A lone tryptophan, flanked by acidic residues, marks one edge of this site on ubiquitin-related modifier 1 from Aspergillus oryzae. Beside it lie strands bearing leucines and valines, and beyond them the C-terminal tail.

The target sequence is: MTTDTEINPESARPEAHGSLSVTVEFTGGLEMLFSNERKHSVTLPARLSDGGRPSISFLLEYLVKNVMKDERKELFMLEDNVRPGILVLINDADWELEGEEKYELQPADNIVFVSTLHGG

The binder is an antibody Fv, which starts as: VH: QVQLVESGGGVVRPGRSLRLSCAASGFTLYRYAMNWVRQAPGKGLEWVAYIDPGTGTTYYRDSVKGRFTISRDDSKNTLYLQMNSLRTEDTAVYYCARETPKKVPGVDPILVLGVWGLGTTVTVSS VL: DIVMTQSPLSLSVTPGEPASISCRSSQSLVNSNGNNLLDWYLQKPGHSPQLLIYLASNRASGVPDRFSGSGSGTEYTLKISRVEAEDVGVYYCMQNLQLRRTFGQGTKLEIK

A model of the two together, with the target as the first chain:
């Protein structure tokens, strides 16, 4: 995406057209780390400061910094990735099919985080 | 493509040991809960052991507790089953199986045994 | 352990006819969220088991719609509306309520 296809200087004011919105869901008890809300609407820059596009890796950092309410980061992230036992679904598909943390986010993506720890 | 391939089966006498391997490809093994399930000749499926992806906590069916150990080597992306003090009733095809998330509308994702290996045969015979 | 009991243990079906397999558990398979944690597997001759139905009634990816699951609590049923030759194999129910999973004895489906 760029600004409007043809820009008249007088009519064009740069907007933050470089935004993308995704839905994030937390399940399996993870929602307790994020205000006990299952679904979050998350707006990210479409372009990062280095010119790259936001990936799941970027989303993880964003969630910990800006959305997570629990101070214990390790309950969600460990060594710059989801902690072992958290699985990720991208539009209902296991992220293993989509490139895992390197998957580049698309507008309206639905990202589900699932804690797989068992009580038994 | 996601795949599990078992190896290490063979024919052994009672009281001996075997180590089964389950090589995973197409996914990162340590992120998933893993299981061993066995099937005696002409018989049904029997769950054997479980290992948790986080803490590595293990669970076993009662008949193998103290004799079998499930483990994994993350650097080799491989699951193991160490089988000690083998008995004739341990004769079976052994499968490794990965827990896989499934989404149902209106329901939180649940975990199923969605990926199975090819199986490796263990025969314990005097 | 939760004991899973299947009936019948063997079934011969004329192609195109329906088949029905029952599974009973020694205790309820309903979890705290009200879901029935009962799965069905098919093991075709010479193959590994494959997931067929999960949460009592949801078909796994690629499973034809002639397969349907139903039931709750302690009693569950797998139905095949019109049996085809490719449906031959052994069907297992499994409780997924406890980490220590247990399977039914299996039901062998053959073509008459």
């Amino acid at each position: 995406m760029t600004t409007d296809t043809e820009i008249n200087p007088e009519s064009a004011r740069p907007e933050a057209h470089g935004s993308l919105s995704v839905t994030v869901e937390f399940t399996g008890g993870l929602e307790m780390l994020f205000s006990n809300e299952r679904k979050h609407s998350v707006t990210l820059p479409a372009r990062l400061s280095d010119g790259g596009r936001p990936s799941i890796s970027f989303l993880l950092e964003y969630l910990v910094k800006n959305v997570m309410k629990d101070e214990r980061k390790e309950l969600f992230m460990l060594e710059d990735n989801v902690r072992p036992g958290i699985l990720v679904l991208i539009n209902d598909a296991d992220w293993e099919l989509e490139g895992e943390e390197k998957y580049e986010l698309q507008p309206a993506d639905n990202i589900v985080f699932v804690s797989t720890l068992h009580g038994g | 493509q996601v795949q599990l391939v078992e190896s290490g089966g063979g024919v052994v006498r009672p009281g001996r040991s075997l180590r089964l391997s389950c090589a995973a490809s197409g996914f990162t093994l340590y992120r998933y809960a893993m299981n061993w399930v066995r099937q005696a000749p002409g018989k049904g499926l029997e769950w054997v052991a479980y290992i948790d992806p986080g803490t590595g906590t293990t669970y076993y069916r009662d008949s193998v507790k103290g004799r079998f150990t499930i483990s994994r080597d993350d650097s080799k992306n491989t699951l193991y089953l160490q089988m000690n003090s083998l008995r004739t009733e341990d004769t079976a095809v052994y499968y490794c199986a990965r827990e896989t998330p499934k989404k149902v509308p209106g329901v939180d994702p649940i975990l199923v045994l969605g990926v199975w290996g090819l199986g490796t045969t263990v025969t314990v015979s005097s | 352990d939760i004991v899973m009991t299947q009936s019948p243990l063997s079934l011969s079906v004329t192609p195109g006819e329906p088949a029905s397999i029952s599974c009973r558990s020694s205790q309820s398979l309903v979890n705290s969220n009200g879901n029935n944690l009962l799965d069905w597997y098919l093991q075709k001759p010479g193959h590994s088991p494959q997931l067929l139905i999960y949460l009592a009634s949801n078909r796994a990816s690629g499973v034809p719609d002639r397969f349907s699951g139903s039931g709750s609590g302690t009693e569950y049923t797998l139905k095949i509306s019109r049996v085809e030759a490719e449906d031959v194999g052994v069907y297992y129910c499994m409780q997924n309520l406890q980490l220590r999973r247990t399977f039914g004895q299996g039901t062998k489906l053959e073509i008459k």

Numbering runs sequentially along each chain, without an antibody scheme. All structures and outcomes here come from computation, and none from an assay. Each mutant is compared with its parent, the best design so far.

The first mutant combines heavy R98I, P101L, D108S and L111Y. In the parent, heavy R98 and D108 form salt bridges with target E96 and R38, heavy P101 rests on target L87 and L89, and heavy L111 meets target T116. The variant is predicted to be strongly affinity-lowering and is discarded. It has no reliable placement on the target. Removing both charged partners may contribute, but no single substitution can be blamed.

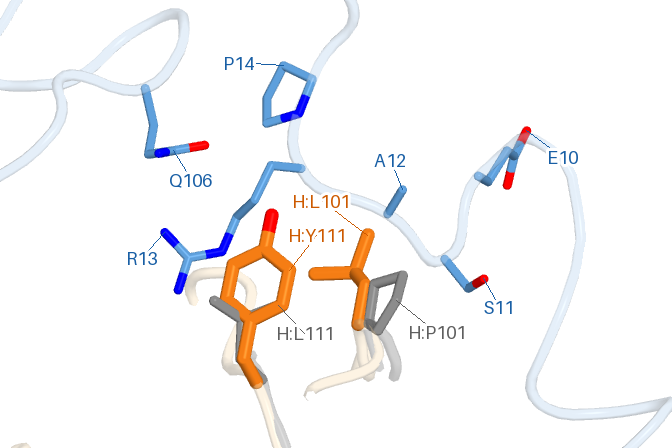
Heavy L111Y and P101L, with the parent overlaid on the new pose, show old side chains in gray, new ones in orange, and target E10 to P14 and Q106 in blue. Throughout, dashed lines are the polar contacts of just the one model drawn; the text follows the consensus of the predictions, so the two can differ.

Heavy L111N alone changes the leucine lying against target T116. Introducing it sharply decreases predicted affinity, so the leucine stays. The complex cannot be modelled with confidence. A short polar amide probably suits the edge of the target's hydrophobic strands poorly.

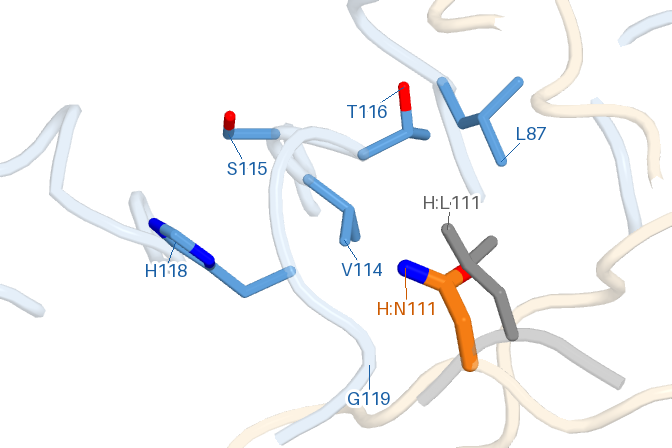
Heavy L111N is shown with target L87, V114, T116 and H118.

Heavy P101V replaces the CDR-H3 proline that covers target L87 and L89. In brief, the prediction is slightly better, and this mutant becomes the parent. Valine keeps both leucine contacts and also touches target D94. Its compact hydrocarbon side chain plausibly fits the patch much as proline does.

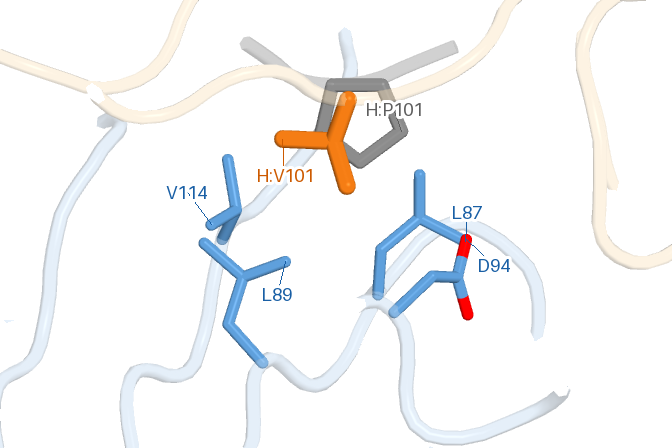
Heavy P101V is shown with target L87, L89, D94 and V114.

Heavy Y30R, D52E and L111M come together with light L99I. Beforehand, heavy Y30 lies against target P84 and heavy L111 against target T116, while heavy D52 grazes target T116 and L117, and light L99 grazes target H118. The combination is predicted to be affinity-enhancing, and all four substitutions are carried forward.

Heavy R30 still meets target P84. Heavy E52 now presses against target L117 and hydrogen-bonds to the backbone of target H118, a residue that light I99 also contacts. Heavy M111 spans target T116 and L87, as a flexible, nonpolar chain can. A closer fit around the tail is a likely reason, though the credit belongs to the group.

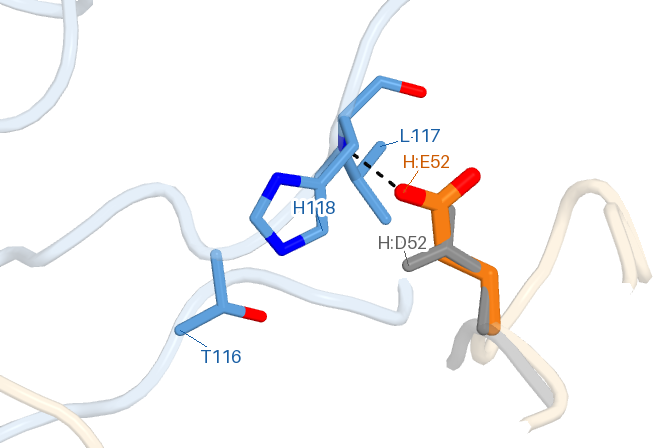
Heavy D52E is shown with target T116, L117 and H118.

Heavy V101P restores proline where valine touches target L87, L89 and D94. Introducing it leaves predicted affinity essentially unchanged, and the parent keeps valine. Proline reaches the same residues. Elsewhere, heavy R30 gains a salt bridge to target E79, heavy D108 and M111 reach target T27 and V114 respectively, and heavy K103 leaves target L89. Either small nonpolar residue seems adequate in this background.

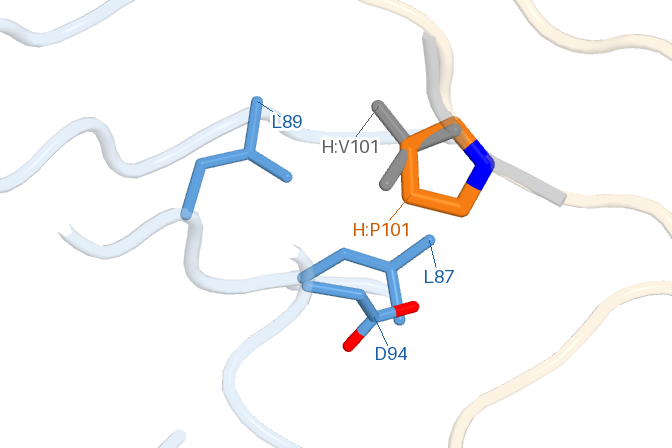
Heavy V101P is shown with target L87, L89 and D94.

Heavy E52N replaces the glutamate holding target L117 and the H118 backbone. In a word, the prediction is worse, so glutamate remains. Asparagine only skims target T116 and L117, and heavy P53 loses target L117. New contacts from heavy T55, E99 and M111 apparently fail to compensate. The shorter, neutral side chain probably grips the tail less well.

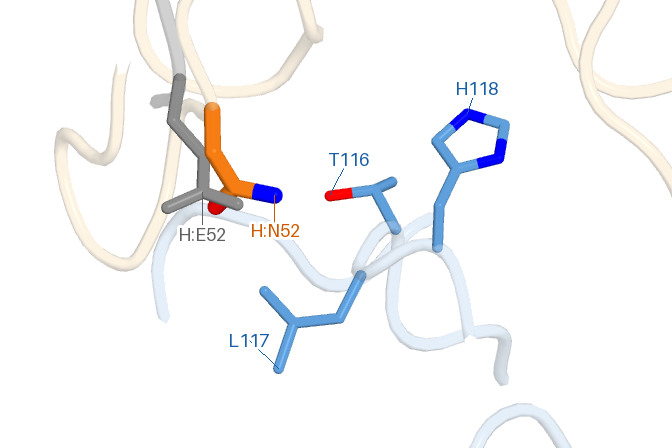
Heavy E52N is shown with target T116, L117 and H118.

Heavy P53F puts an aromatic ring where proline nestles against target G85 and L117. This variant is computed to be strongly affinity-lowering and is dropped. No dependable pose emerges. Packing against glycine means approaching the target's backbone closely, which may leave no room for phenylalanine.

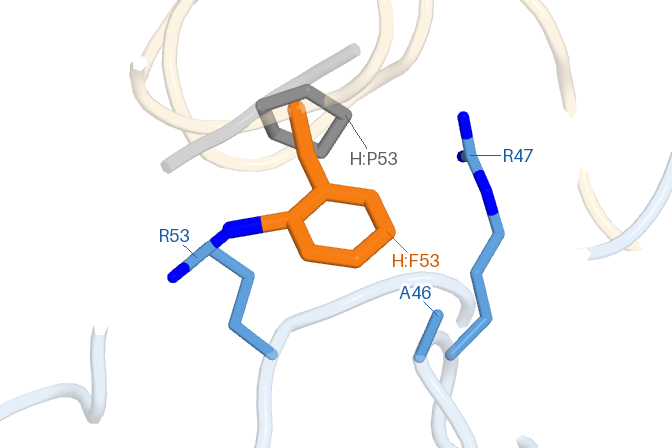
Heavy P53F is shown with target A46, R47 and R53, with the parent overlaid on the new pose.

Heavy R98H alters the arginine that forms a salt bridge with target E96. Introducing it greatly decreases predicted affinity, and arginine is retained. Histidine hardly reaches target E96, and although heavy F27 now contacts that glutamate, heavy V101 loses target L87. A shorter, mostly uncharged ring may both match the acidic surface poorly and shift CDR-H3.

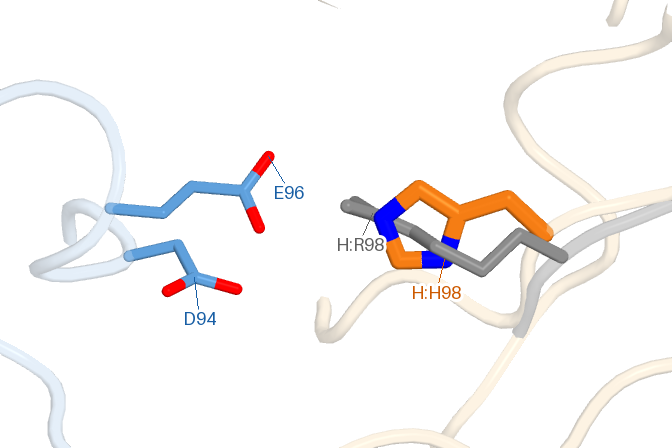
Heavy R98H is shown with target D94 and E96.

Light N33D adds a negative charge at a CDR-L1 position with no persistent target contact. The variant is predicted to be affinity-enhancing and becomes the parent. Aspartate makes no lasting contact either, so the contacts do not explain the gain.

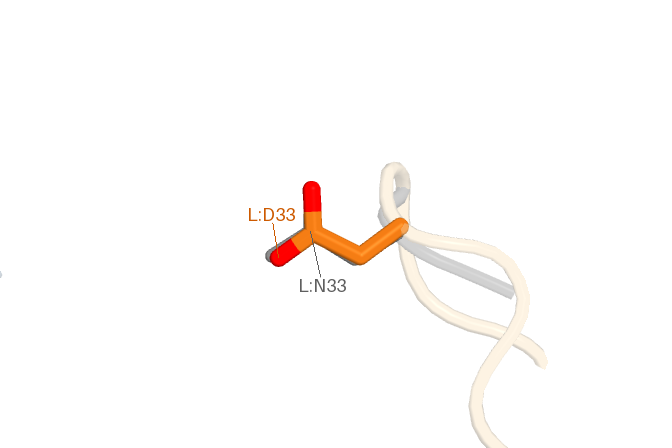
Light N33D is shown with no target residue near enough to draw.

Heavy E52A trims to a methyl group the side chain that engages target L117 and H118. Summed up, the prediction is far worse, and the parent stands. The binder's placement becomes uncertain. Alanine has neither glutamate's reach nor its hydrogen-bond acceptors, which probably costs the hold on the tail.

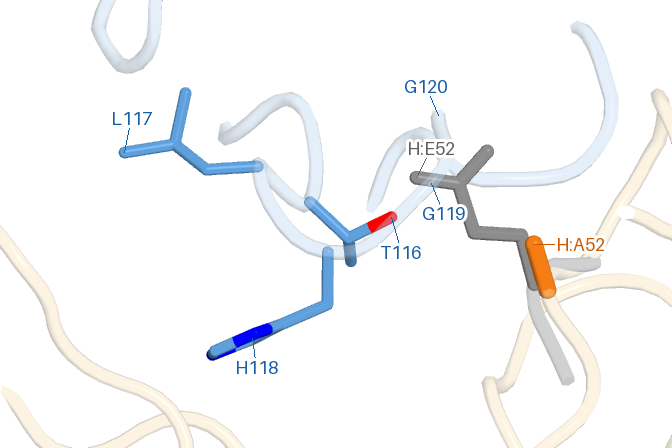
Heavy E52A is shown with target T116 through G120.

Heavy T55G removes a CDR-H2 side chain that just brushes target L117. Introducing it leaves modelled affinity about the same, and threonine stays. Glycine has no regular contact, and heavy E52 loses its packing against target L117. Neither that packing nor the threonine appears essential.

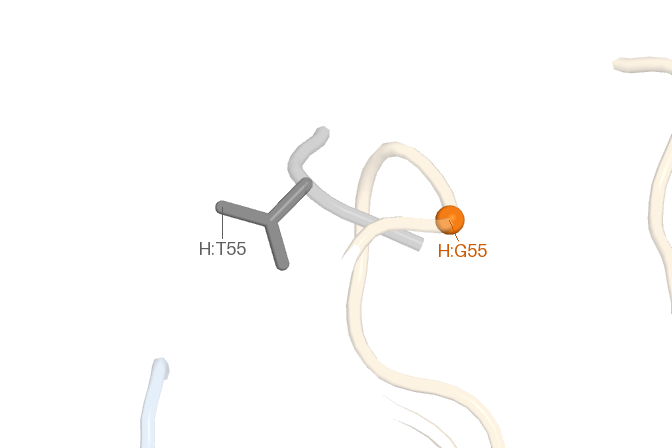
Heavy T55G is shown with the parent overlaid on the new pose and no target residue near enough to draw.

Heavy R30Y returns tyrosine to the position beside target P84. In short, the prediction is slightly worse, so arginine is kept. Tyrosine lies against the same proline, leaving the small difference unexplained by contacts.

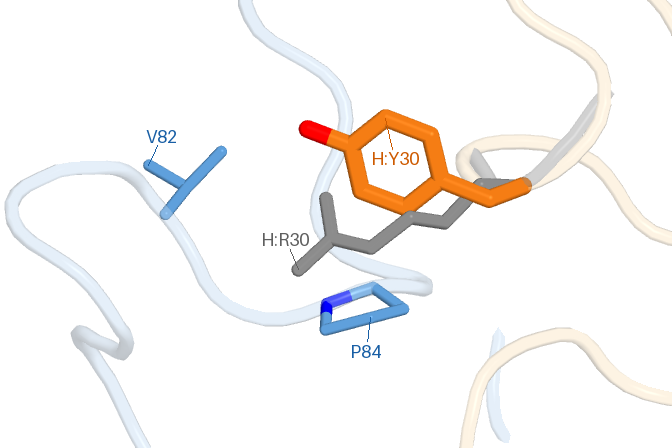
Heavy R30Y is shown with target V82 and P84.

Heavy E52D keeps the charge but shortens the side chain touching target L117 and the H118 backbone. The variant is predicted to be affinity-lowering and is set aside. Aspartate nevertheless preserves both interactions. Heavy Y59 gains hydrogen bonds to the backbone of target G119 and G120, while heavy K103 loses target D92. Perhaps the shorter acid holds the tail only by shifting the fit elsewhere; charge alone seems insufficient.

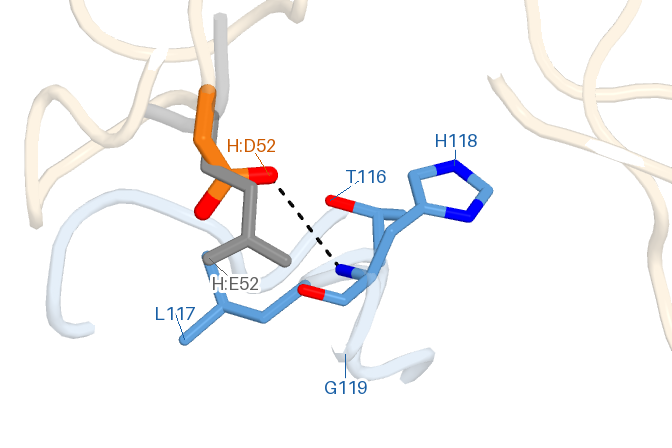
Heavy E52D is shown with target T116 through G119.

Heavy Y50Q replaces a ring in glancing contact with target T116 and H118. Introducing it leaves expected affinity roughly unchanged, and it is not adopted. Glutamine hydrogen-bonds to target H118, and heavy E52 and Y59 also close in on that histidine. The new bond may merely repay the cost of taking polar groups out of water.

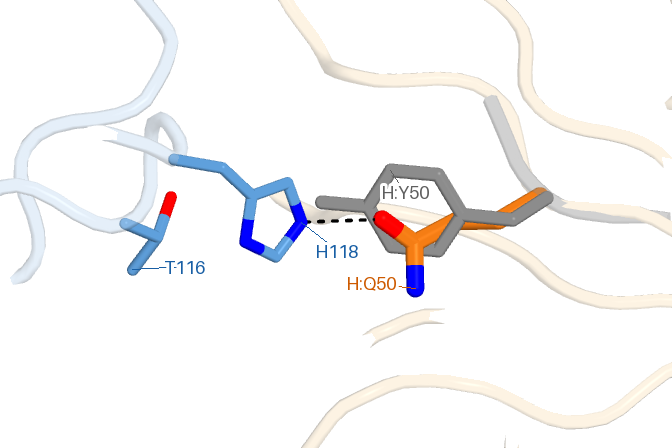
Heavy Y50Q is shown with target T116 and H118.

Heavy P53W exchanges the proline, which in this parent touches target P84, G85 and L117, for tryptophan. Put briefly, the prediction is much worse, and proline remains. As with phenylalanine, no trustworthy pose results. Crowding is a likely cause, though losing proline's constraint on the loop could also matter.

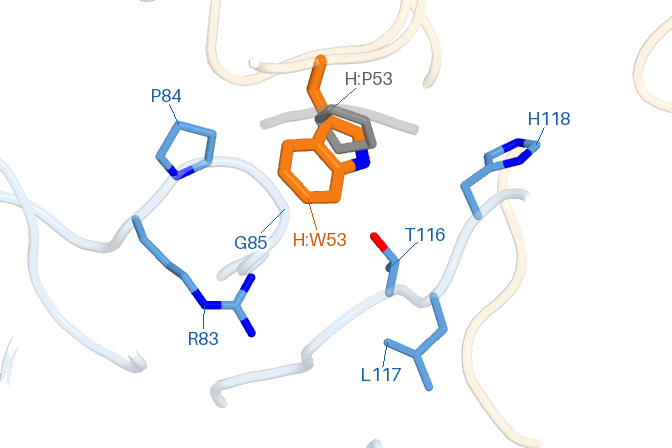
Heavy P53W is shown with target R83 to G85 and T116 to H118.

Heavy R98K offers a different positive side chain in place of the arginine paired with target E96. This variant is predicted to be affinity-preserving, and the parent is unchanged. Lysine has no stable target contact, but heavy T28 and Y32 take up target E96, while heavy V101 and K103 lose target D94 and D92 respectively. The salt bridge itself thus looks dispensable. Set against histidine, lysine suggests that a long, positive side chain is what counts.

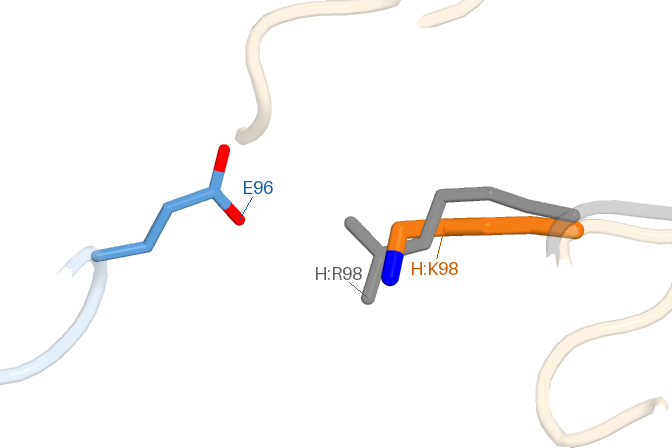
Heavy R98K is shown with target E96.

The best design overall carries heavy Y30R, D52E, P101V and L111M with light N33D and L99I. It is predicted to be far better than the start, with moderate confidence in the modelled interface.

Its sequence is: VH: QVQLVESGGGVVRPGRSLRLSCAASGFTLRRYAMNWVRQAPGKGLEWVAYIEPGTGTTYYRDSVKGRFTISRDDSKNTLYLQMNSLRTEDTAVYYCARETVKKVPGVDPIMVLGVWGLGTTVTVSS VL: DIVMTQSPLSLSVTPGEPASISCRSSQSLVNSDGNNLLDWYLQKPGHSPQLLIYLASNRASGVPDRFSGSGSGTEYTLKISRVEAEDVGVYYCMQNLQIRRTFGQGTKLEIK

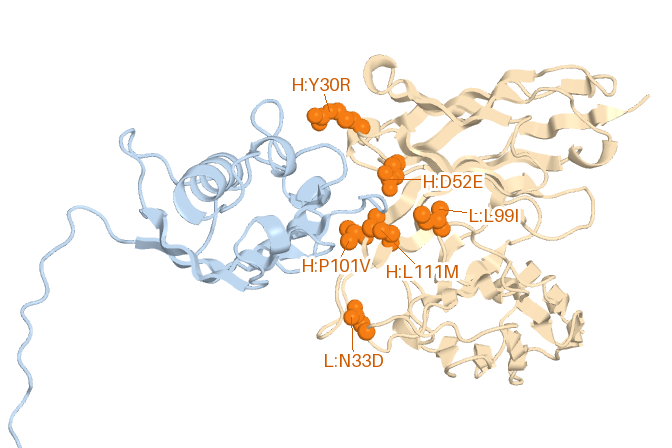
The final complex shows the target in pale blue, the binder in pale orange, and side chains that differ from the start as orange spheres.

On this target, the predictions favor nonpolar cover for the strands around L87, L89 and V114. Heavy Y32 and P109 supply it, together with valine or proline at heavy 101 and a hydrophobic chain such as methionine at heavy 111. Near the acidic helix they favor arginine or lysine at heavy 98. Heavy R31 also meets target W95 and E100, and heavy D108 pairs with target R38, though neither is tested alone.

Along the tail, they favor glutamate at heavy 52 and proline at heavy 53, with light I99 beside target H118. They also prefer aspartate at light 33 and, slightly, arginine at heavy 30, for reasons the contacts do not reveal. They argue against large aromatics at heavy 53, shorter side chains at heavy 52, histidine at heavy 98 and asparagine at heavy 111.